Mutating an antibody Fv against a Bacillus PqqD family protein

The target was a PqqD family protein from Bacillus.

Target sequence: MTKYIRNPFVNSRVINNKFYISNHKQGYELNEVSKEIWVLLKNPTSINDITHYIIEEFDGDKDEISKDIEDFIIQLHSKELVDKV

Starting Fv, with heavy and light chains each numbered sequentially: VH: EVQLQESGPSLVKPSQTLSLTCSVTGDSVTDFTWSWIRKFPGNKLEYMGYINIWGDIYYHPSLKSRISITRDTSKNQHYLQLSSVTTEDTATYYCANNSGSYWGEGTLVTVSA VL: DIVLTQSPATLSVTPGDSVSLSCRASQSVGYNLHWYQQKSHESPRLLIKYISVLESGIPSRFSGSGSGTDFTLSINSVETEDFGMYFCQQANSPTFTFGGGTKLEIK

Predicted complex (target, then binder):
């Protein structure tokens, strides 16, 4: 069971009421849902557990939400914003 | 490949300002959060502060009245200034990226009359 | 500031011995407890991140364990290249702090 944890050396900044995170080269904007995911990742968390949390907290198509979360986590990992643990 | 090199005087007199340069090659000085760490003679490590990609700065609270971290994108360098030094500021000074994957070689600065 | 207390201060061993180095935090640091090695005349090198995850290129004889406030770095069958200083670091809150270090030396 693969879990992800956010890189503690990632910096964040609010610019024009938008929340950005960065480790290398550029900042990445987080929206309301992805900020919730970012908070969950303070501790090792699996994609399945993230999906369950977000589906319970937000309205929307469960299949679409699940795919969006998986794509988001893979993107964060590829940018070294999170690590596998 | 990212490389970091510290430079500056090896001897500074008490009450003066310690000024160090970190030269970055293999990447841009705006592409990482860059930090300064120092190691005291007793092998104690102290995280001094950083400058991030946006230019936001963090200083260790014990140093905030004396420390300045800046950068120059045209020279691809970042800088440490520590004012009003005492012999207790004698240490080896390192620049590093914030996650600790790249470190400079370190430069010993002795504060002595 | 979170204080990290490392023990012992010095550990004298013969190559081939297995050893454990302790790091105790003054308050919980979650999973953001990392270990660095520093050999004489070298810069620090990241060994282990998130308590137990080996950094790329680090030999499998190194391992990390612990939780909450009590953490351990273990070296199974110490090699001559392993002698030097070992520091734990917490990165749970912004005044990131290092332990006082353990010197691993040849007996």
């Amino acid at each position: 069971m693969t879990k992800y944890i956010r890189n503690p050396f990632v910096n964040s900044r609010v610019i024009n009421n938008k929340f950005y995170i960065s480790n290398h080269k550029q900042g990445y904007e987080l929206n309301e849902v992805s900020k919730e995911i970012w908070v969950l990742l303070k501790n090792p968390t699996s994609i399945n557990d993230i999906t369950h949390y977000i589906i319970e907290e937000f309205d929307g198509d469960k299949d679409e939400i699940s795919k969006d979360i998986e794509d988001f986590i893979i993107q964060l990992h590829s940018k070294e914003l999170v690590d596998k643990v | 490949e990212v490389q970091l090199q510290e430079s500056g005087p090896s001897l500074v007199k008490p009450s003066q300002t310690l000024s160090l340069t970190c030269s970055v090659t293999g990447d841009s000085v705006t592409d990482f959060t860059w930090s300064w760490i120092r190691k005291f003679p007793g092998n104690k490590l102290e995280y001094m502060g950083y400058i991030n990609i946006w230019g936001d700065i963090y200083y260790h609270p014990s140093l905030k009245s004396r420390i300045s971290i800046t950068r120059d994108t045209s020279k691809n360098q970042h800088y440490l200034q520590l004012s009003s030094v005492t012999t207790e500021d004698t240490a080896t000074y390192y620049c590093a990226n914030n996650s600790g994957s790249y470190w400079g070689e370190g430069t010993l600065v002795t504060v002595s009359a | 500031d979170i204080v990290l207390t490392q023990s012992p201060a010095t550990l004298s061993v013969t190559p081939g011995d297995s050893v454990s180095l302790s790091c105790r935090a003054s308050q919980s640091v979650g999973y953001n407890l990392h270990w660095y090695q520093q050999k004489s005349h070298e810069s620090p090198r990241l060994l282990i991140k998130y308590i137990s995850v080996l950094e790329s290129g680090i030999p499998s004889r190194f391992s990390g364990s612990g939780s909450g406030t009590d953490f351990t770095l273990s070296i199974n069958s110490v090699e001559t290249e392993d002698f030097g200083m070992y520091f734990c670091q917490q990165a749970n809150s912004p005044t990131f702090t290092f332990g006082g270090g353990t010197k691993l030396e040849i007996k």

All structures and binding effects described here were predicted by computation rather than measured.

1. The interaction made by the light Y50D variant was predicted to lose strength against the parent, here the starting Fv. In CDR-L2, the tyrosine had packed against target I5, P8, D83 and V85 and formed a hydrogen bond to D83. Aspartate reached only I5 and P8 and placed a negative charge near D83. Lost packing and charge repulsion probably both contributed, and the parent was kept.

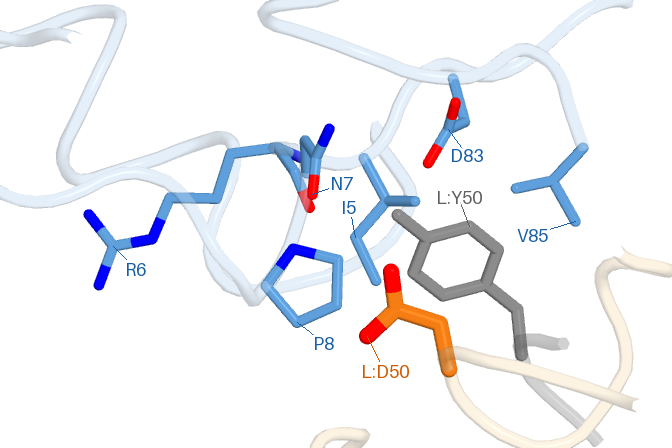
Light Y50D is shown with target I5, P8, D83 and V85, with the old side chain in gray, the new one in orange and target residues in blue. The close-ups each come from a single predicted structure, whose polar contacts are dashed; some don't hold up in repeat predictions, and the text doesn't count them.

2. In this binder, heavy I57T/G100K boosted predicted binding. Position 57 in CDR-H2 made no steady contact as either residue. In CDR-H3, lysine replaced a glycine that had no lasting contact and formed a salt bridge with target E80. Nearby, heavy F32 and S99 gained contacts with target N23, although heavy D27 and D31 lost their salt bridges to target K25. The new charge pair was the likeliest source of the gain, but neither mutation was tested alone. This variant became the parent.

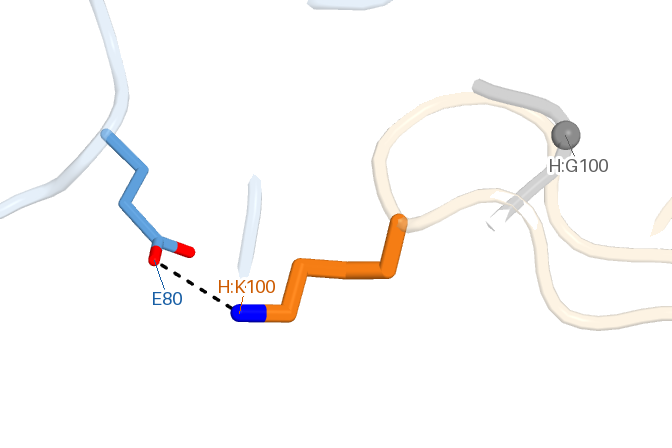
Heavy G100K is shown beside target E80, with the old binder laid onto the new pose.

3. The heavy D56E/N98S variant was expected to bind the target far less tightly than the parent. Glutamate in CDR-H2 preserved the salt bridge to target R13, and serine in CDR-H3 still touched target F9. A smaller polar side chain may have covered that aromatic ring poorly, and heavy N52 also lost its packing against target N11. These changes did not readily explain so large a drop. Neither mutation was retained.

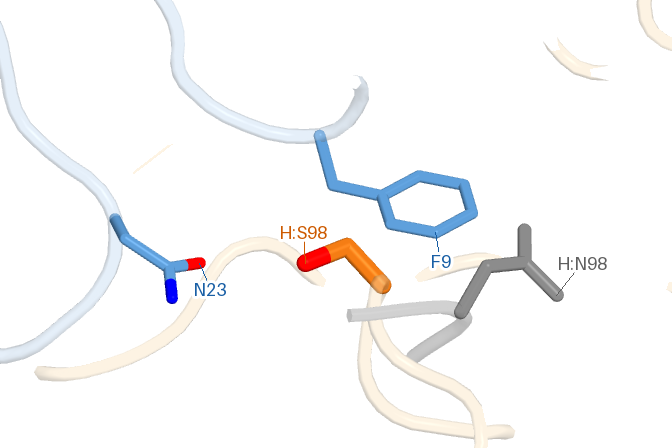
Heavy N98S is shown with target F9 and N23.

4. The interaction made by the heavy D27L/D56T/N98R variant was computed to be far weaker than the parent's. No reliable pose emerged, so only the old contacts could be interpreted. Heavy D27 in CDR-H1 had formed a hydrogen bond to target H24, and heavy D56 had paired with target R13. Leucine could not supply the former, nor threonine the charge for the latter, while arginine brought a long, charged side chain to the position facing target F9. Any of these could have mattered, and the parent stood.

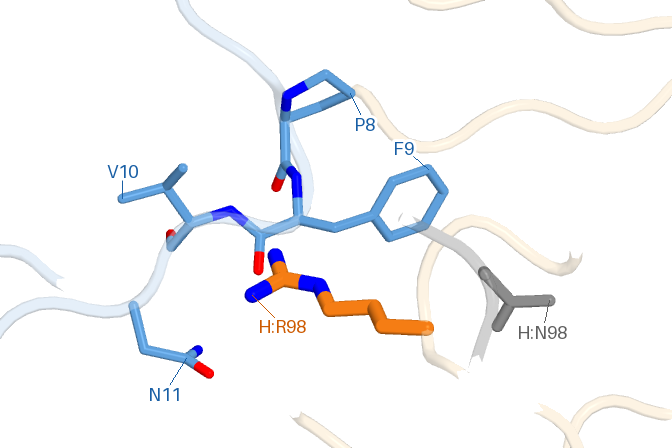
Heavy N98R is shown near target P8, F9, V10 and N11, with the variant laid onto the earlier design's pose.

5. Heavy D31N/heavy Y50F/light F96V reduced predicted binding. Asparagine in CDR-H1 kept both the packing and the backbone hydrogen bond with target K25. Phenylalanine in CDR-H2 still lay against target N11 but lacked the hydroxyl needed for tyrosine's hydrogen bond. In CDR-L3, the shorter valine lost contact with target F9. The salt bridge from heavy K100 to target E80 also disappeared. The losses at N11 and F9 were plausible causes, though inseparable here, and the variant was discarded.

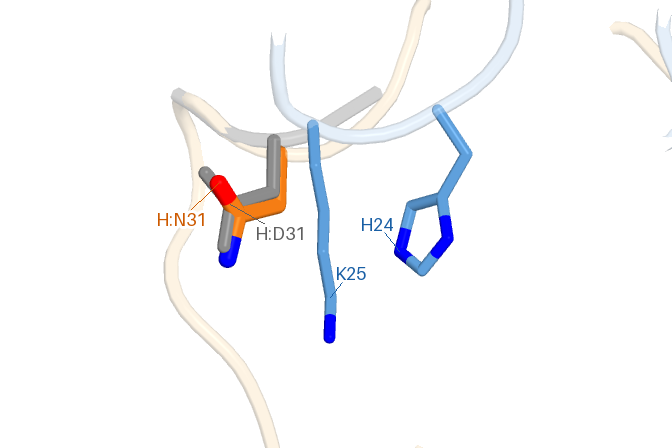
Heavy D31N is shown with target H24 and K25.

6. The heavy Y50V/light N32V variant was expected to bind less tightly than the parent. Valine at heavy position 50 gave up both packing and hydrogen bonding with target N11, whereas valine in CDR-L1 touched target P8 as asparagine had. Light Y31 and A91 also lost contact with target I5 and F9, respectively. The result again suggested that N11 was well served by tyrosine's reach and hydroxyl, although the light mutation could have contributed. The parent was unchanged.

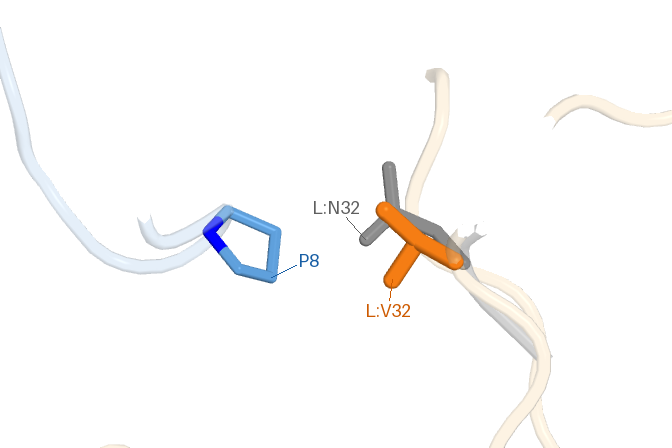
Light N32V is shown beside target P8.

7. The interaction made by the heavy N98L variant gained predicted strength over the parent. Both residues packed against target F9, but leucine offered a nonpolar surface in place of an amide, probably a better match for the phenyl ring. Elsewhere, heavy D27 and D31 recovered their salt bridges to target K25, while D27 lost its hydrogen bond to target H24. As the only mutation, N98L could be credited with the gain, and it was carried into the new parent.

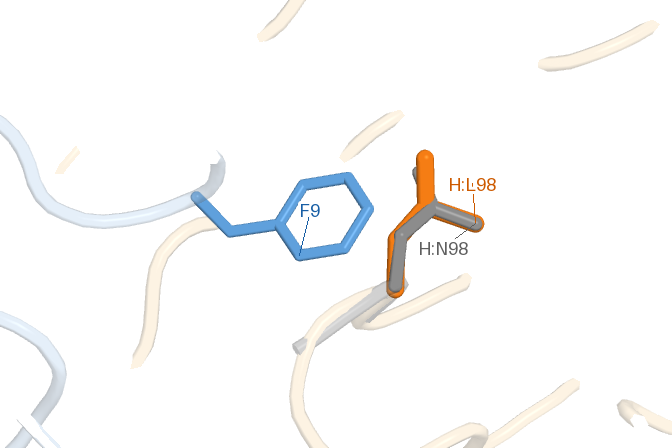
Heavy N98L is shown beside target F9.

8. In this binder, light Y50Q/V53I lowered the computed affinity. Glutamine kept contact with target I5 and P8 and added a hydrogen bond to the backbone of target R6, but lost tyrosine's contacts with target D83 and V85. Next to it in CDR-L2, valine had packed against V85, whereas isoleucine only grazed that region. A new salt bridge from light K49 to target D83 evidently did not compensate. As in variant 1, the broad aromatic ring appeared hard to replace, and the parent was retained.

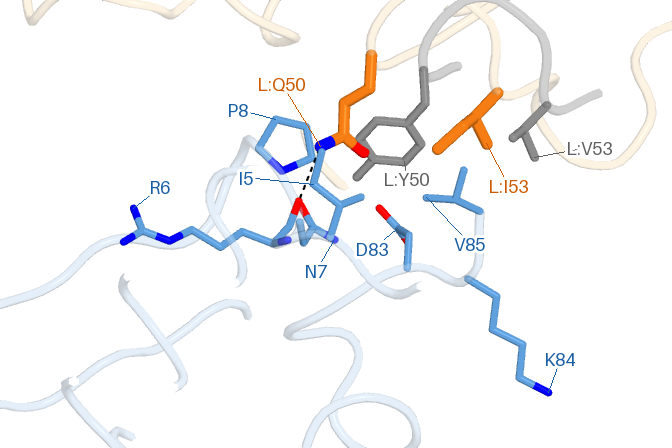
Light Y50Q/V53I is shown with target I5, R6, P8, D83, K84 and V85.

9. The heavy D27K/light A91L/light N92D variant was expected to bind more tightly than the parent. In CDR-L3, leucine packed against target P8 and F9 as alanine had, but with more nonpolar surface to offer. Position 92 made no steady contact before or after. Lysine at heavy position 27 lost aspartate's salt bridge to target K25, and the bridge from heavy D31 went too, so these charge pairs appeared dispensable. Fuller packing by leucine was a reasonable explanation, though it was not isolated. All three mutations passed into the new parent.

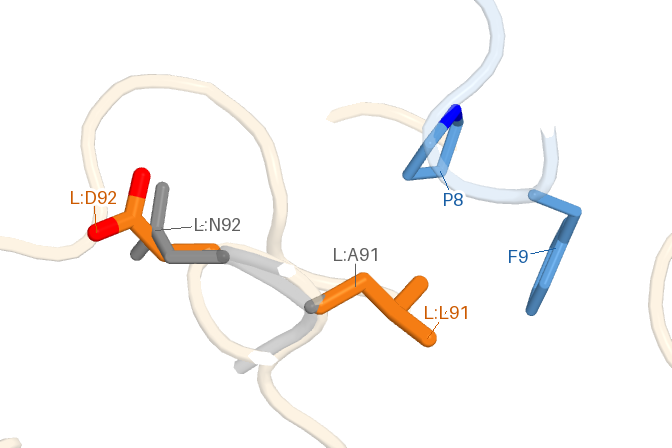
Light A91L/N92D is shown with target P8 and F9.

10. The interaction made by the heavy F32Y/L98M variant roughly kept the predicted strength of the parent. Tyrosine in CDR-H1 packed against target H24 as phenylalanine had, and its hydroxyl found no new partner. Methionine took over leucine's contact with target F9. Each mutation preserved the aromatic or nonpolar character of its position, which probably explained the tolerance. With no clear gain, the parent was kept.

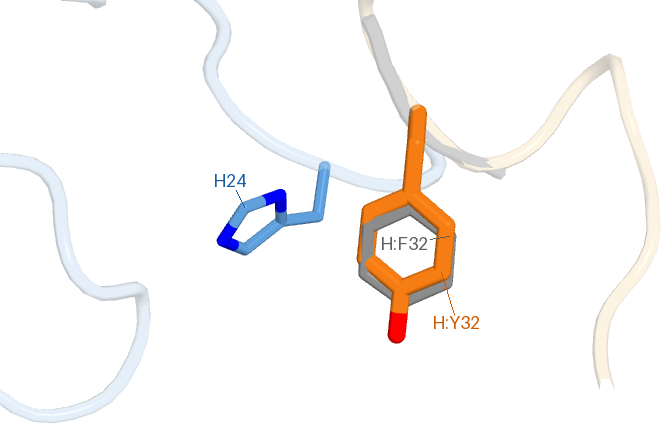
Heavy F32Y is shown beside target H24.

11. Heavy D56E left predicted binding essentially unaltered. The longer glutamate maintained the salt bridge to target R13 and added some packing against it, so either acid seemed adequate. In hindsight, this pointed to N98S as the likelier liability in variant 3, although the parent had changed since then. The mutation was not adopted.

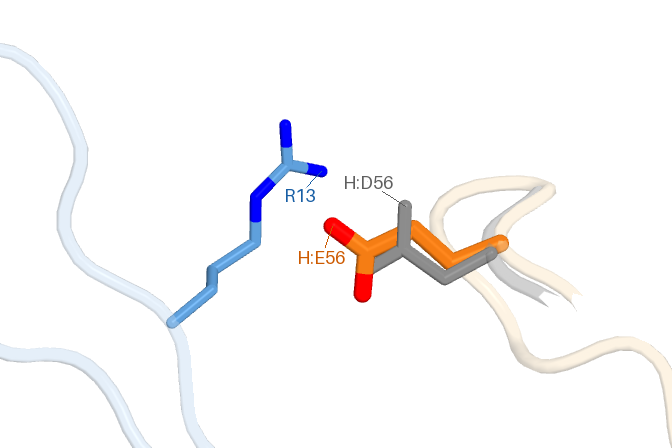
Heavy D56E is shown beside target R13.

12. The heavy I53V/light Y50D/light L91R variant was expected to bind far less tightly than the parent. The complex could not be modelled with confidence. Valine shortened a CDR-H2 side chain that had packed against target S22 and Q26, and arginine put a charge where leucine had met the nonpolar target P8 and F9. Light Y50D had already been unfavorable alone, but the share of each mutation here remained unknown. None was kept.

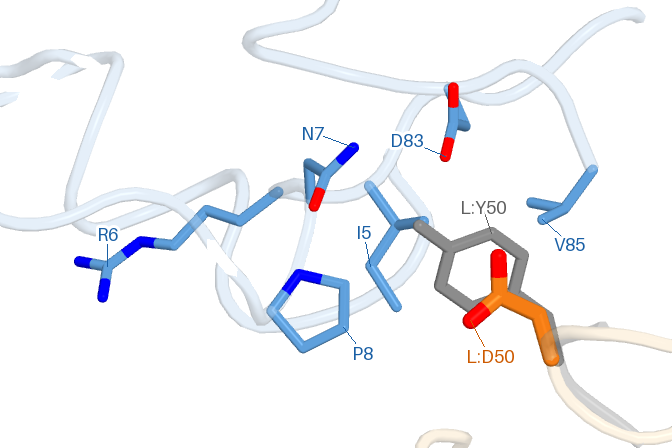
Light Y50D is shown near target I5, P8, D83 and V85, with the variant laid onto the earlier design's pose.

13. The interaction made by the heavy K100R variant was computed to be about as strong as the parent's. Lysine had packed against target H24 and E80 while forming its salt bridge to E80. Arginine kept the bridge and the H24 contact and added a hydrogen bond to H24, but no longer packed against E80. A long, positively charged side chain seemed to matter more than its exact identity, and lysine remained.

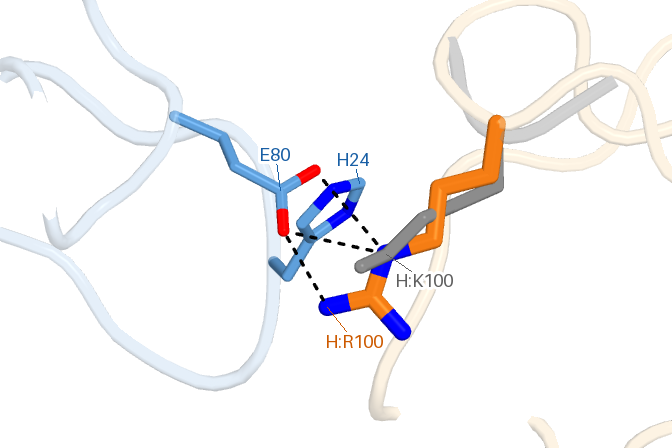
Heavy K100R is shown with target H24 and E80.

14. In this binder, heavy D31N/W54F/L98G sharply reduced predicted binding. The variant yielded no dependable pose. In the parent, the CDR-H2 tryptophan had spanned target N11, S12, R13, Y20, I21 and S22, a surface that the smaller phenylalanine might cover less fully. Glycine removed the side chain that had packed against target F9. Since D31N had preserved its contacts with target K25 in variant 5, the two losses of bulk were the stronger suspects. The parent was retained.

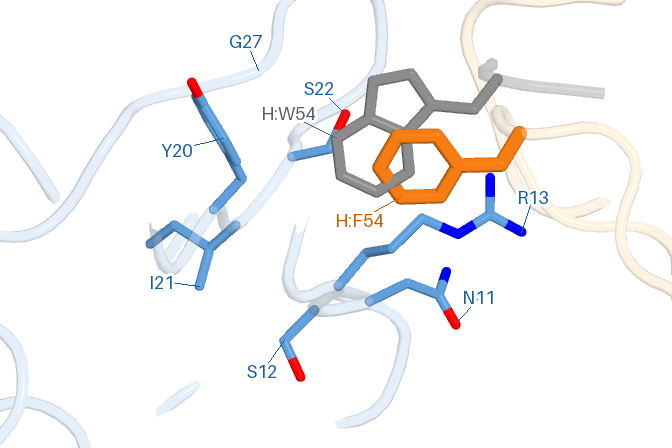
Heavy W54F is shown with target N11, S12, R13, Y20, I21 and S22.

15. The heavy Y50G/D56S variant was expected to bind much more weakly than the parent. Glycine abandoned tyrosine's packing and hydrogen bond with target N11, and serine only brushed target R13, with no charge to sustain the salt bridge. Heavy N52 also lost its hydrogen bond to N11, and heavy I53 traded target S22 and Q26 for H24. Although heavy T33 gained a hydrogen bond to N11, the hold of CDR-H2 appeared broadly loosened. The variant was set aside.

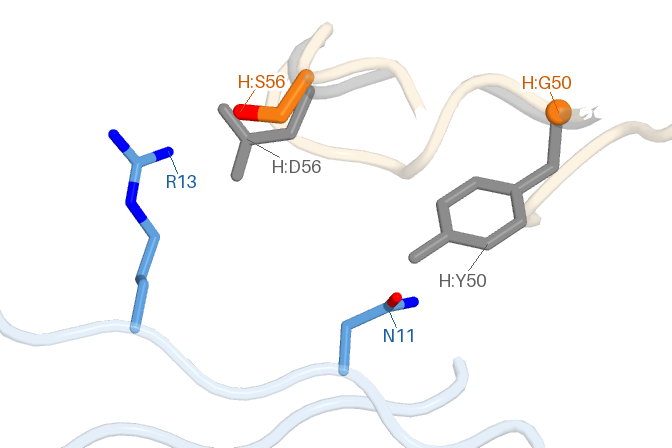
Heavy Y50G/D56S is shown with target N11 and R13.

The best design was variant 9, which differed from the start by heavy D27K/I57T/N98L/G100K and light A91L/N92D. Its interface was modelled with confidence, and it was predicted to bind far better than the starting Fv.

Final sequence: VH: EVQLQESGPSLVKPSQTLSLTCSVTGKSVTDFTWSWIRKFPGNKLEYMGYINIWGDTYYHPSLKSRISITRDTSKNQHYLQLSSVTTEDTATYYCANLSKSYWGEGTLVTVSA VL: DIVLTQSPATLSVTPGDSVSLSCRASQSVGYNLHWYQQKSHESPRLLIKYISVLESGIPSRFSGSGSGTDFTLSINSVETEDFGMYFCQQLDSPTFTFGGGTKLEIK

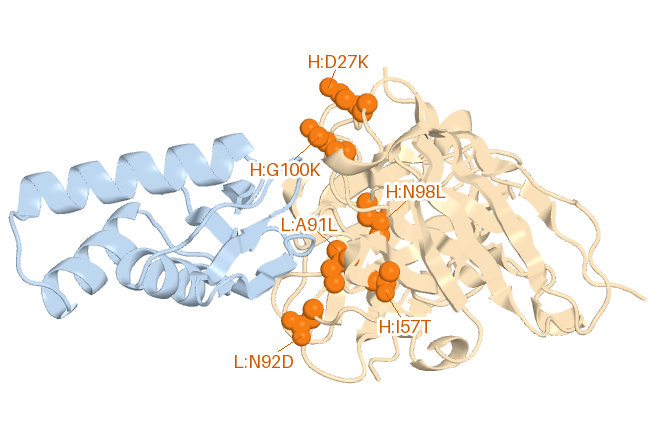
The whole final complex is shown with the target in pale blue, the binder in pale orange and the side chains that differ from the start as orange spheres.

Overall, the predictions favored nonpolar packing around target P8 and F9, supplied by leucine or methionine at heavy 98, leucine at light 91 and phenylalanine at light 96. They favored a positive charge at heavy 100 for target E80 and an acid at heavy 56 for target R13, whereas salt bridges to target K25 appeared optional. The best designs kept large aromatic residues at heavy Y50 for target N11, at heavy W54 for the surface around target R13 and Y20, and at light Y50 for target I5, P8, D83 and V85. Much of this evidence came from combined mutations, but it argued against shrinking those aromatics, removing the tyrosine hydroxyls, placing very small or charged residues against target F9, or bringing a negative charge close to target D83.